An isoleucine stands just ahead of three glycines in the tail of this target, the molybdopterin synthase sulfur carrier subunit from Pseudomonadota. The binder is a helical miniprotein of 65 residues. All structures and effects on binding here are computed rather than measured, and may be mistaken.

Target: MLTVILPESLATLYTSGEKKLTVEGKTLRNVVKNLNDRFPGLDKALNEEAISVAIDGEIYQDAFLEKLDNVQEICFLPRIGGGYI

Starting binder: PRSPREVYEEQRREFEDFLERQFRRKGVRSAAGVDRLLDPIARRMRLGEADYRESKDYLERLLNQ

The two are predicted to dock like this:
């Protein structure tokens, strides 16, 4: 069992405001599937390009096959600023 | 509809909450520790100079509490 932290906007839309969720999964893909089973629509929302994934505080670019052995926290973070002129 | 400023401020708040969780979980106690925490995150998230500076300032404020 591990803790997933959602962006506020997604918690409002999909989980009735619950940002911190306890979920099972051996890979990030597993976790996202299990979240979507509980809260339909989260899979697509979490796969948007503007969402970064932090696994125990480390940011991953290609995280879907990442194994989650001894992982305590997965945080989905919205992108921060950064537009070019 | 939310303004770009309101979106940015929410993004900043959520990122700062994330940084504080890592700061406390890892037991950061020094300016060098702040750099070791922030620099890989900033690189991977491709933070601009202003966002990097604000994030470092935030963590250093936590260090001095």
């Amino acid at each position: 069992m591990l803790t997933v932290i959602l962006p506020e906007s997604l918690a409002t839309l999909y989980t009735s405001g619950e940002k911190k969720l306890t979920v099972e999964g051996k890979t990030l893909r597993n976790v996202v599937k299990n979240l979507n089973d509980r809260f339909p629509g989260l899979d697509k929302a979490l796969n948007e390009e503007a969402i970064s994934v932090a696994i125990d505080g480390e940011i991953y670019q290609d995280a879907f096959l990442e194994k989650l052995d001894n992982v305590q926290e997965i945080c989905f973070l919205p992108r921060i600023g950064g537009g070019y002129i | 509809p939310r303004s770009p400023r309101e979106v940015y401020e929410e993004q900043r708040r959520e990122f700062e909450d994330f940084l504080e969780r890592q700061f406390r979980r890892k037991g950061v106690r020094s300016a060098a520790g702040v750099d070791r925490l922030l620099d890989p995150i900033a690189r991977r998230m491709r933070l601009g100079e202003a966002d990097y500076r604000e994030s470092k300032d935030y963590l250093e404020r936590l260090l001095n509490q």

Each candidate is compared with the parent sequence, the best design up to that point. Changes are always in the binder, and the residues they touch are the target's.

In the binder's first helix, Tyr8 touches Gly81, Phe15 touches Ile80, and Gln11 lies against Pro78 and Ile80 while hydrogen bonding to the backbone of Arg79 and Gly81. Do Tyr8Val, Gln11Phe and Phe15Gln improve the fit?

No, predicted binding worsens greatly, and no reliable pose emerges. Phenylalanine cannot replace glutamine's hydrogen bonds, which may contribute.

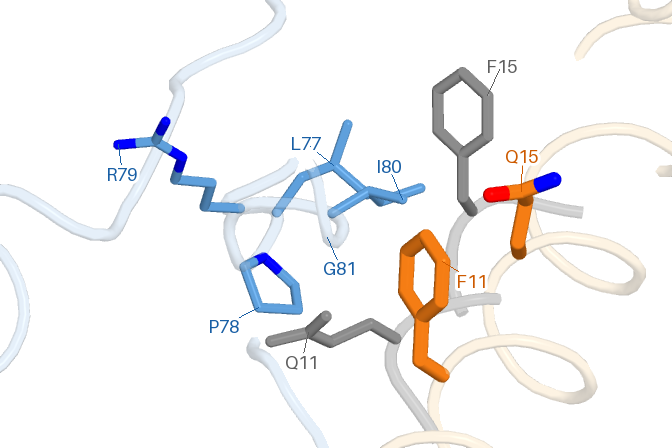
Gln11Phe and Phe15Gln are overlaid on the parent's pose near target Leu77 to Gly81, with old side chains gray, new ones orange and target residues blue. The close-ups each come from a single predicted structure, whose polar contacts are dashed; the description keeps to bonds found in a majority of the models.

Glu14 touches Pro7, hydrogen bonds to Glu8's backbone despite their like charges, and pairs with Lys19. Arg25 forms a salt bridge and backbone hydrogen bond with Asp56, and Asp51 touches Ile80. Is the Glu14Leu, Arg25Lys, Asp51Glu candidate tighter or looser?

Much looser, by prediction. Leu14 meets Pro7 and Pro78, Lys25 only grazes Asp56 and Gly57, and Glu51 stays on Ile80. The lost polar bonds probably outweigh new ones elsewhere.

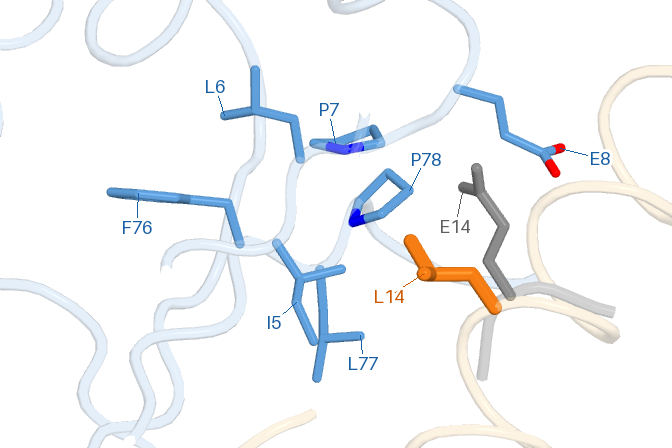
Glu14Leu is shown with target Pro7, Glu8 and Pro78.

Arg21 rests on Ile5 and pairs with Glu73, while Gln11 holds the target's tail and Arg25 holds Asp56. Would Gln11Asp, Arg21Glu and Arg25Tyr disrupt binding?

Yes, the modelled disruption is severe. Asp11 keeps only Pro78, Tyr25 has no lasting partner, and Glu21 sits near the like-charged Glu73. Removing two arginines from an acidic patch is a plausible cost.

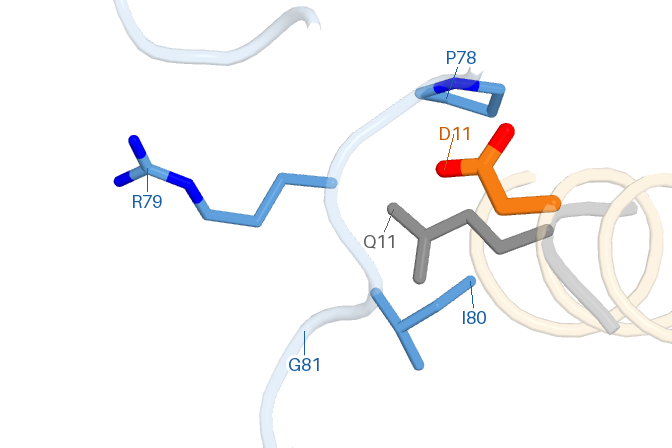
Gln11Asp is shown with target Pro78 to Gly81.

Met45, in the second helix, lies on Ile59 and Leu77, and the loop residue Arg46 skims Gln61. Do Met45Trp and Arg46Val, with Gln11Met at the tail contact, improve complementarity?

No, computed binding falls sharply, leaving no trustworthy pose. Methionine lacks glutamine's amide, and tryptophan may crowd its neighbors.

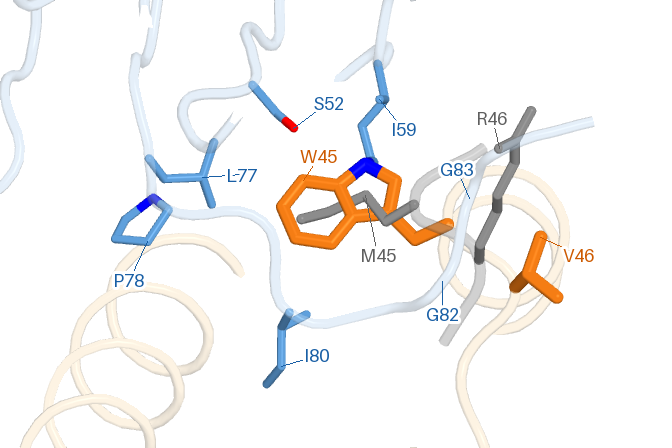
Met45Trp and Arg46Val are shown with target Ser52, Ile59, Leu77 and Ile80.

Arg12 brushes Ile80, and Gln22 touches Gly57 and hydrogen bonds to Glu73. Do Arg12Leu and Gln22Ser, with Gln11Tyr facing the tail, make a tighter or looser binder?

The prediction is far looser. Tyr11 lies along Pro78, Arg79 and Ile80 without the backbone hydrogen bonds, while Leu12 and Ser22 make no stable contact. Packing alone seems a poor substitute for those bonds.

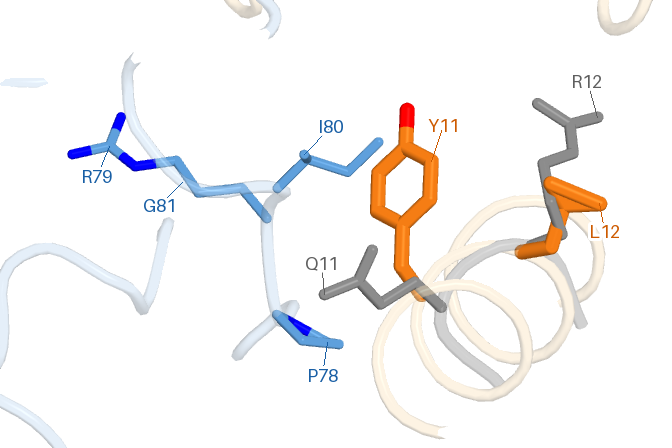
Gln11Tyr and Arg12Leu are shown with target Pro78 to Gly81.

Phe18, on the first helix, covers Ala54, Gly57, Cys75 and Leu77. Phe15 touches Ile80 and Arg46 skims Gln61. Would Phe15Leu, Phe18Ile and Arg46His disrupt binding?

Yes, badly in the model, which cannot place the binder with confidence. Isoleucine may cover this largely nonpolar patch less well than a flat ring.

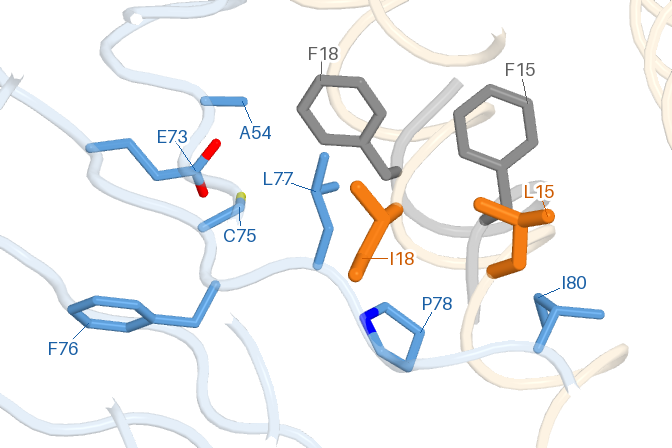
Phe18Ile and Phe15Leu are shown with target Ala54, Cys75, Leu77 and Ile80.

Tyr8 meets Gly81, Glu14 bonds to Glu8 and Lys19, and Phe18 covers the Ala54 patch. Do Tyr8Thr, Glu14Phe and Phe18Leu improve the interface?

No, expected binding is much worse, with no dependable pose. Losing both the acid at 14 and the ring at 18 could explain it.

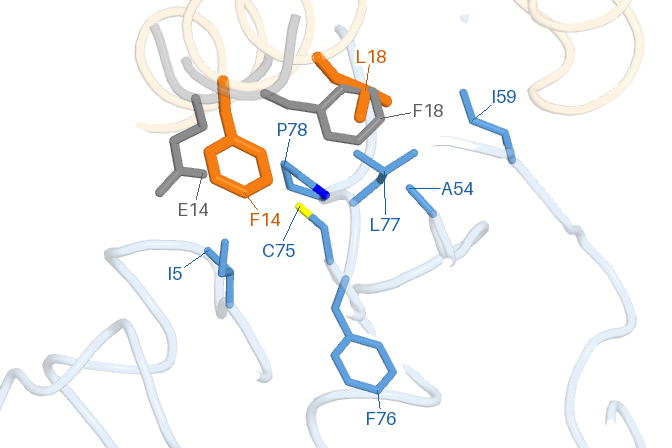
Glu14Phe and Phe18Leu are shown with target Ile5, Ala54, Cys75 and Pro78.

Arg44 packs against Ile59 and hydrogen bonds to its backbone. Is Arg44Lys, with Tyr8Phe beside Gly81 and Phe18Asn over the Ala54 patch, tighter or looser?

Far looser in the calculation, and the pose is uncertain. Small, polar asparagine is probably ill suited to that greasy surface.

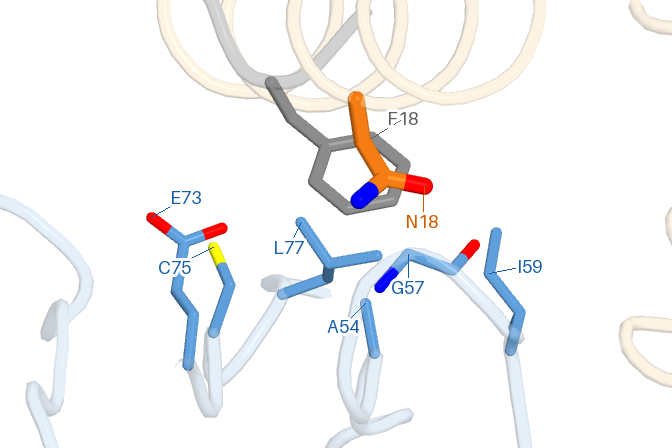
Phe18Asn is shown with target Ala54, Gly57, Cys75 and Leu77.

Phe18 and Met45 both reach Leu77, while Arg46 hardly meets Gln61. Would Phe18Tyr, Met45Leu and Arg46Phe disrupt binding?

No, predicted binding looks about the same, and the parent stays. Tyr18 covers Ala54, Gly57, Ile59 and Leu77 and hydrogen bonds to Gly57's backbone. Leu45 keeps only Ile59, and Phe46 has no firm contact. Retaining a ring at 18 likely preserves the fit.

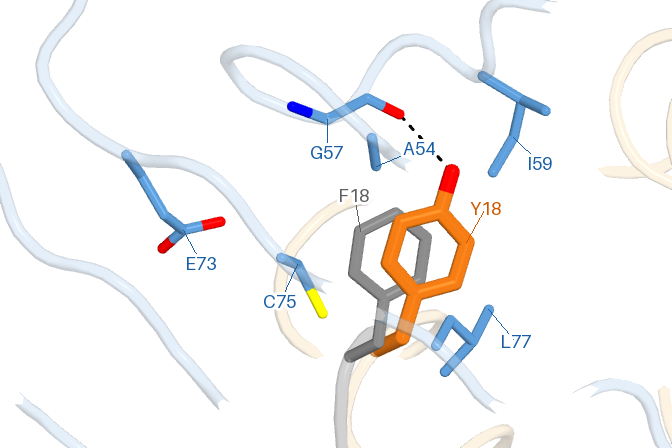
Phe18Tyr is shown with target Ala54, Gly57, Ile59 and Leu77.

Tyr8 touches Gly81, Glu14 bonds to Glu8 and Lys19, and Ala31 in the second helix has no regular partner. Do Tyr8Phe, Glu14Asp and Ala31Glu improve complementarity?

Yes, modelled binding improves, and this becomes the parent sequence. Phe8 stays on Gly81 and Glu31 remains unengaged. Asp14 keeps both polar bonds and adds Pro78, while the binder's Phe18 gains Ile59 and its Gln11 loses the Arg79 bond. The shorter acid may seat the helix better, though its effect is not isolated.

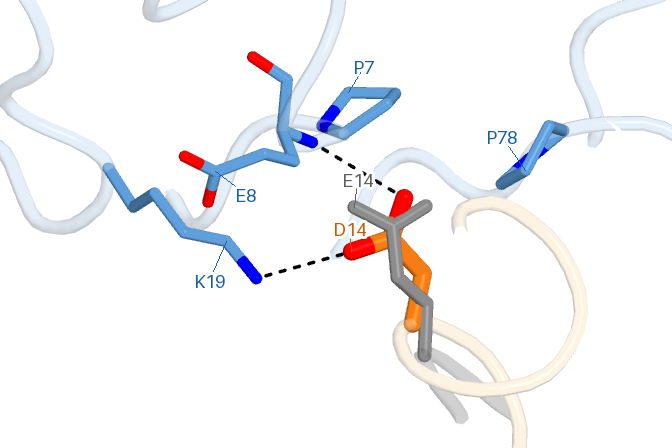
Glu14Asp is shown with target Pro7, Glu8, Lys19 and Pro78.

Glu10 touches Glu8 and hydrogen bonds to Ser9's backbone, Phe18 covers its patch, and Arg25 pairs with Asp56. Is the Glu10Asn, Phe18Val, Arg25Tyr candidate tighter or looser?

Much looser, as computed, with no convincing pose. Valine is probably too small to span the patch, and tyrosine offers no positive charge.

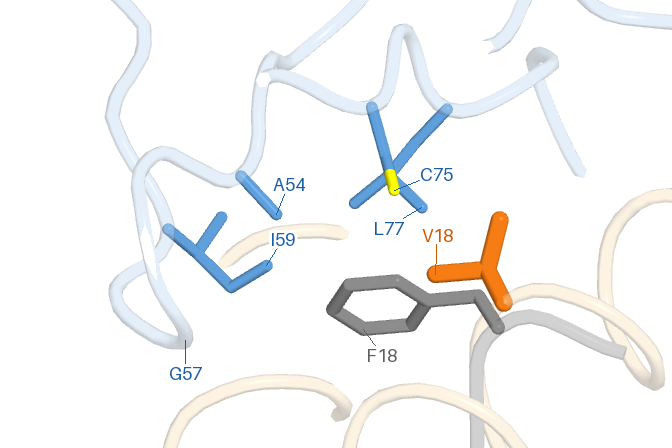
Phe18Val is shown with target Ala54, Ile59, Cys75 and Leu77.

Pro4 has no consistent target contact, Phe8 touches Gly81, and Phe15 meets Leu77 and Ile80. Would Pro4Trp, Phe8Tyr and Phe15Leu disrupt binding?

No, they enhance predicted binding, and all three carry forward. Trp4 finds no partner, the restored Tyr8 grazes Ile80 and Gly81, Leu15 keeps Ile80, and the binder's Met45 gains Ser52. These contacts do not readily explain the gain, but Leu15 now seems an unlikely culprit in the earlier candidate containing it.

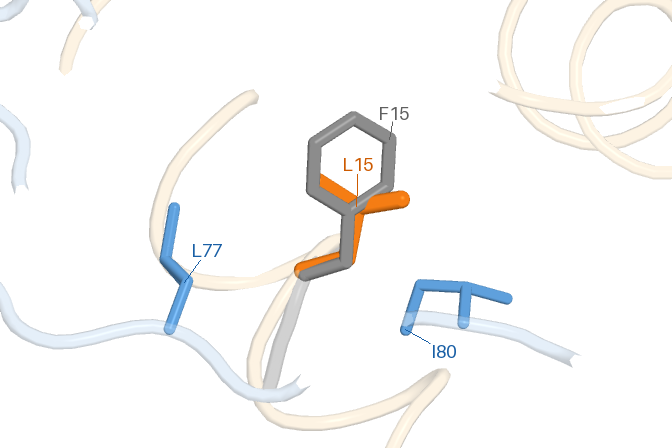
Phe15Leu is shown with target Leu77 and Ile80.

Val28, in a loop, has no steady partner, Ile41 in the second helix touches Ile59, and Asp51 in the third touches Ile80. Do Val28Ile, Ile41Thr and Asp51Pro improve the fit?

Yes, computed binding improves, making this the parent sequence. All three positions keep their contact patterns, while the binder's Gln11 gains packing on Ile80 and a hydrogen bond to Gly81's backbone. Proline may suit nonpolar Ile80 better than an acid, but the credit cannot be divided.

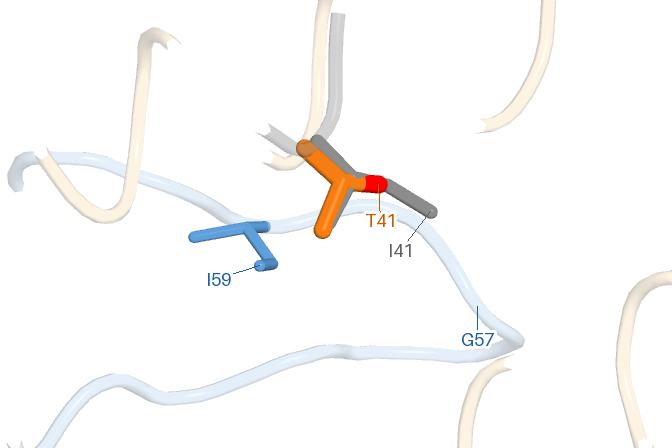
Ile41Thr is shown with target Gly57 and Ile59.

Gln11 bonds to the tail's backbone, Leu15 touches Ile80, and Phe18 covers the Ala54 patch. Do Gln11Leu, Leu15Met and Phe18His give a tighter or looser binder?

A far looser one is predicted, with no settled pose. Leucine's side chain cannot hydrogen bond, and histidine's ring may be too small and polar.

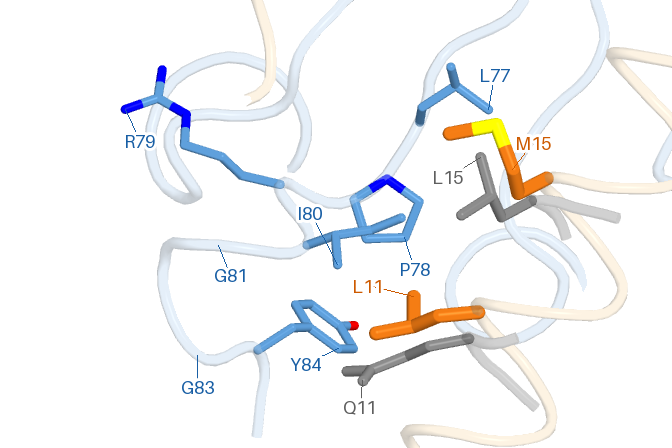
Gln11Leu and Leu15Met are shown with target Leu77 to Gly81.

Val7 makes no lasting contact, whereas Gln11 holds the tail and Phe18 lies over Ala54 and Leu77. Would Val7Phe, Gln11Leu and Phe18Leu disrupt binding?

Yes, heavily by prediction, and no credible pose remains. Giving up both the amide and the ring is the likely reason.

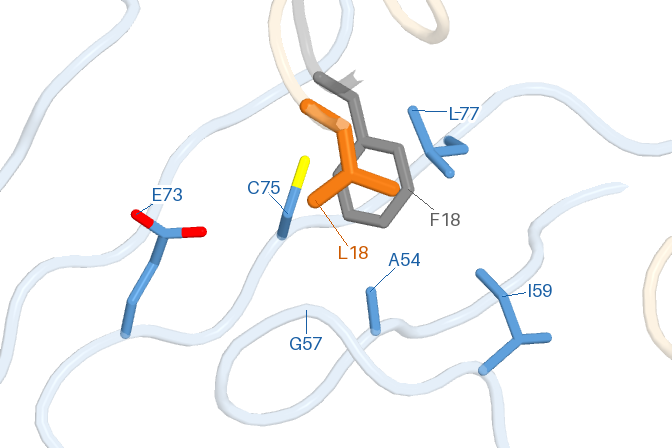
Phe18Leu is shown with target Ala54, Gly57, Cys75 and Leu77.

Arg44 now only packs against Ile59, while Gln11 and Phe18 hold the tail and the Ala54 patch. Do Gln11Phe, Phe18Tyr and Arg44Glu improve complementarity?

No, modelled binding worsens greatly and the binder shifts. Tyr18 hydrogen bonds to Gly57's backbone and Glu44 to Gln61, but Phe11 merely rests on Pro78 and Ile80, and the binder's Leu15 and Leu47 leave Ile80. Since Tyr18 was tolerated earlier, suspicion falls mainly on the lost glutamine.

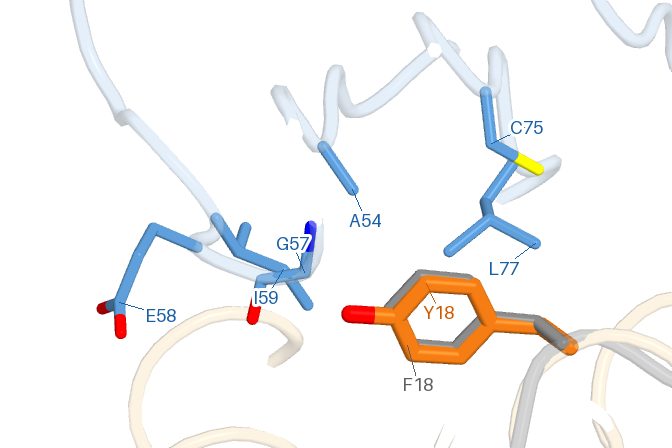
Phe18Tyr is shown with target Ala54, Gly57, Cys75 and Leu77.

The best design overall carries Pro4Trp, Glu14Asp, Phe15Leu, Val28Ile, Ala31Glu, Ile41Thr and Asp51Pro. It is predicted to bind far better than the start, with a confidently modelled interface.

Final binder: PRSWREVYEEQRRDLEDFLERQFRRKGIRSEAGVDRLLDPTARRMRLGEAPYRESKDYLERLLNQ

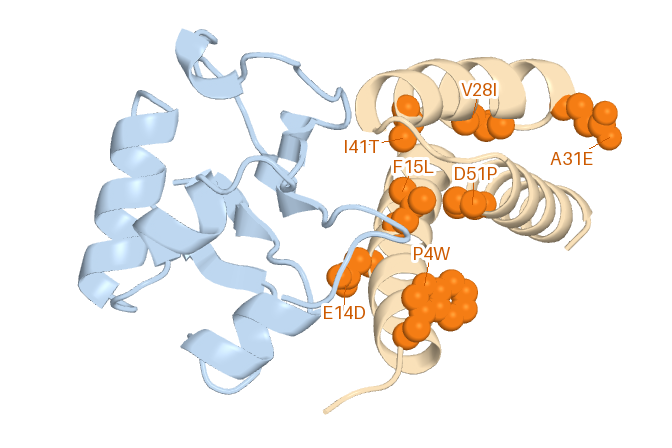
The final complex has the target in pale blue, the binder in pale orange, and side chains differing from the start as orange spheres.

The predictions favor glutamine at binder position 11, bonding to the backbone of target Arg79 and Gly81, and phenylalanine or perhaps tyrosine at 18, covering target Ala54, Gly57, Cys75 and Leu77. They favor an acid at 14 facing target Lys19, and arginines at 21 and 25, both finally paired with target Glu73. In the best design, binder Tyr8, Leu15, Leu47 and Pro51 surround target Ile80, while binder Thr41, Arg44 and Met45 cover target Ile59.

The predictions disfavor replacing Gln11, putting smaller side chains at 18, making 14 hydrophobic, or removing the arginines facing the target's acids. Because changes always came in threes, each preference is an inference from the overall pattern.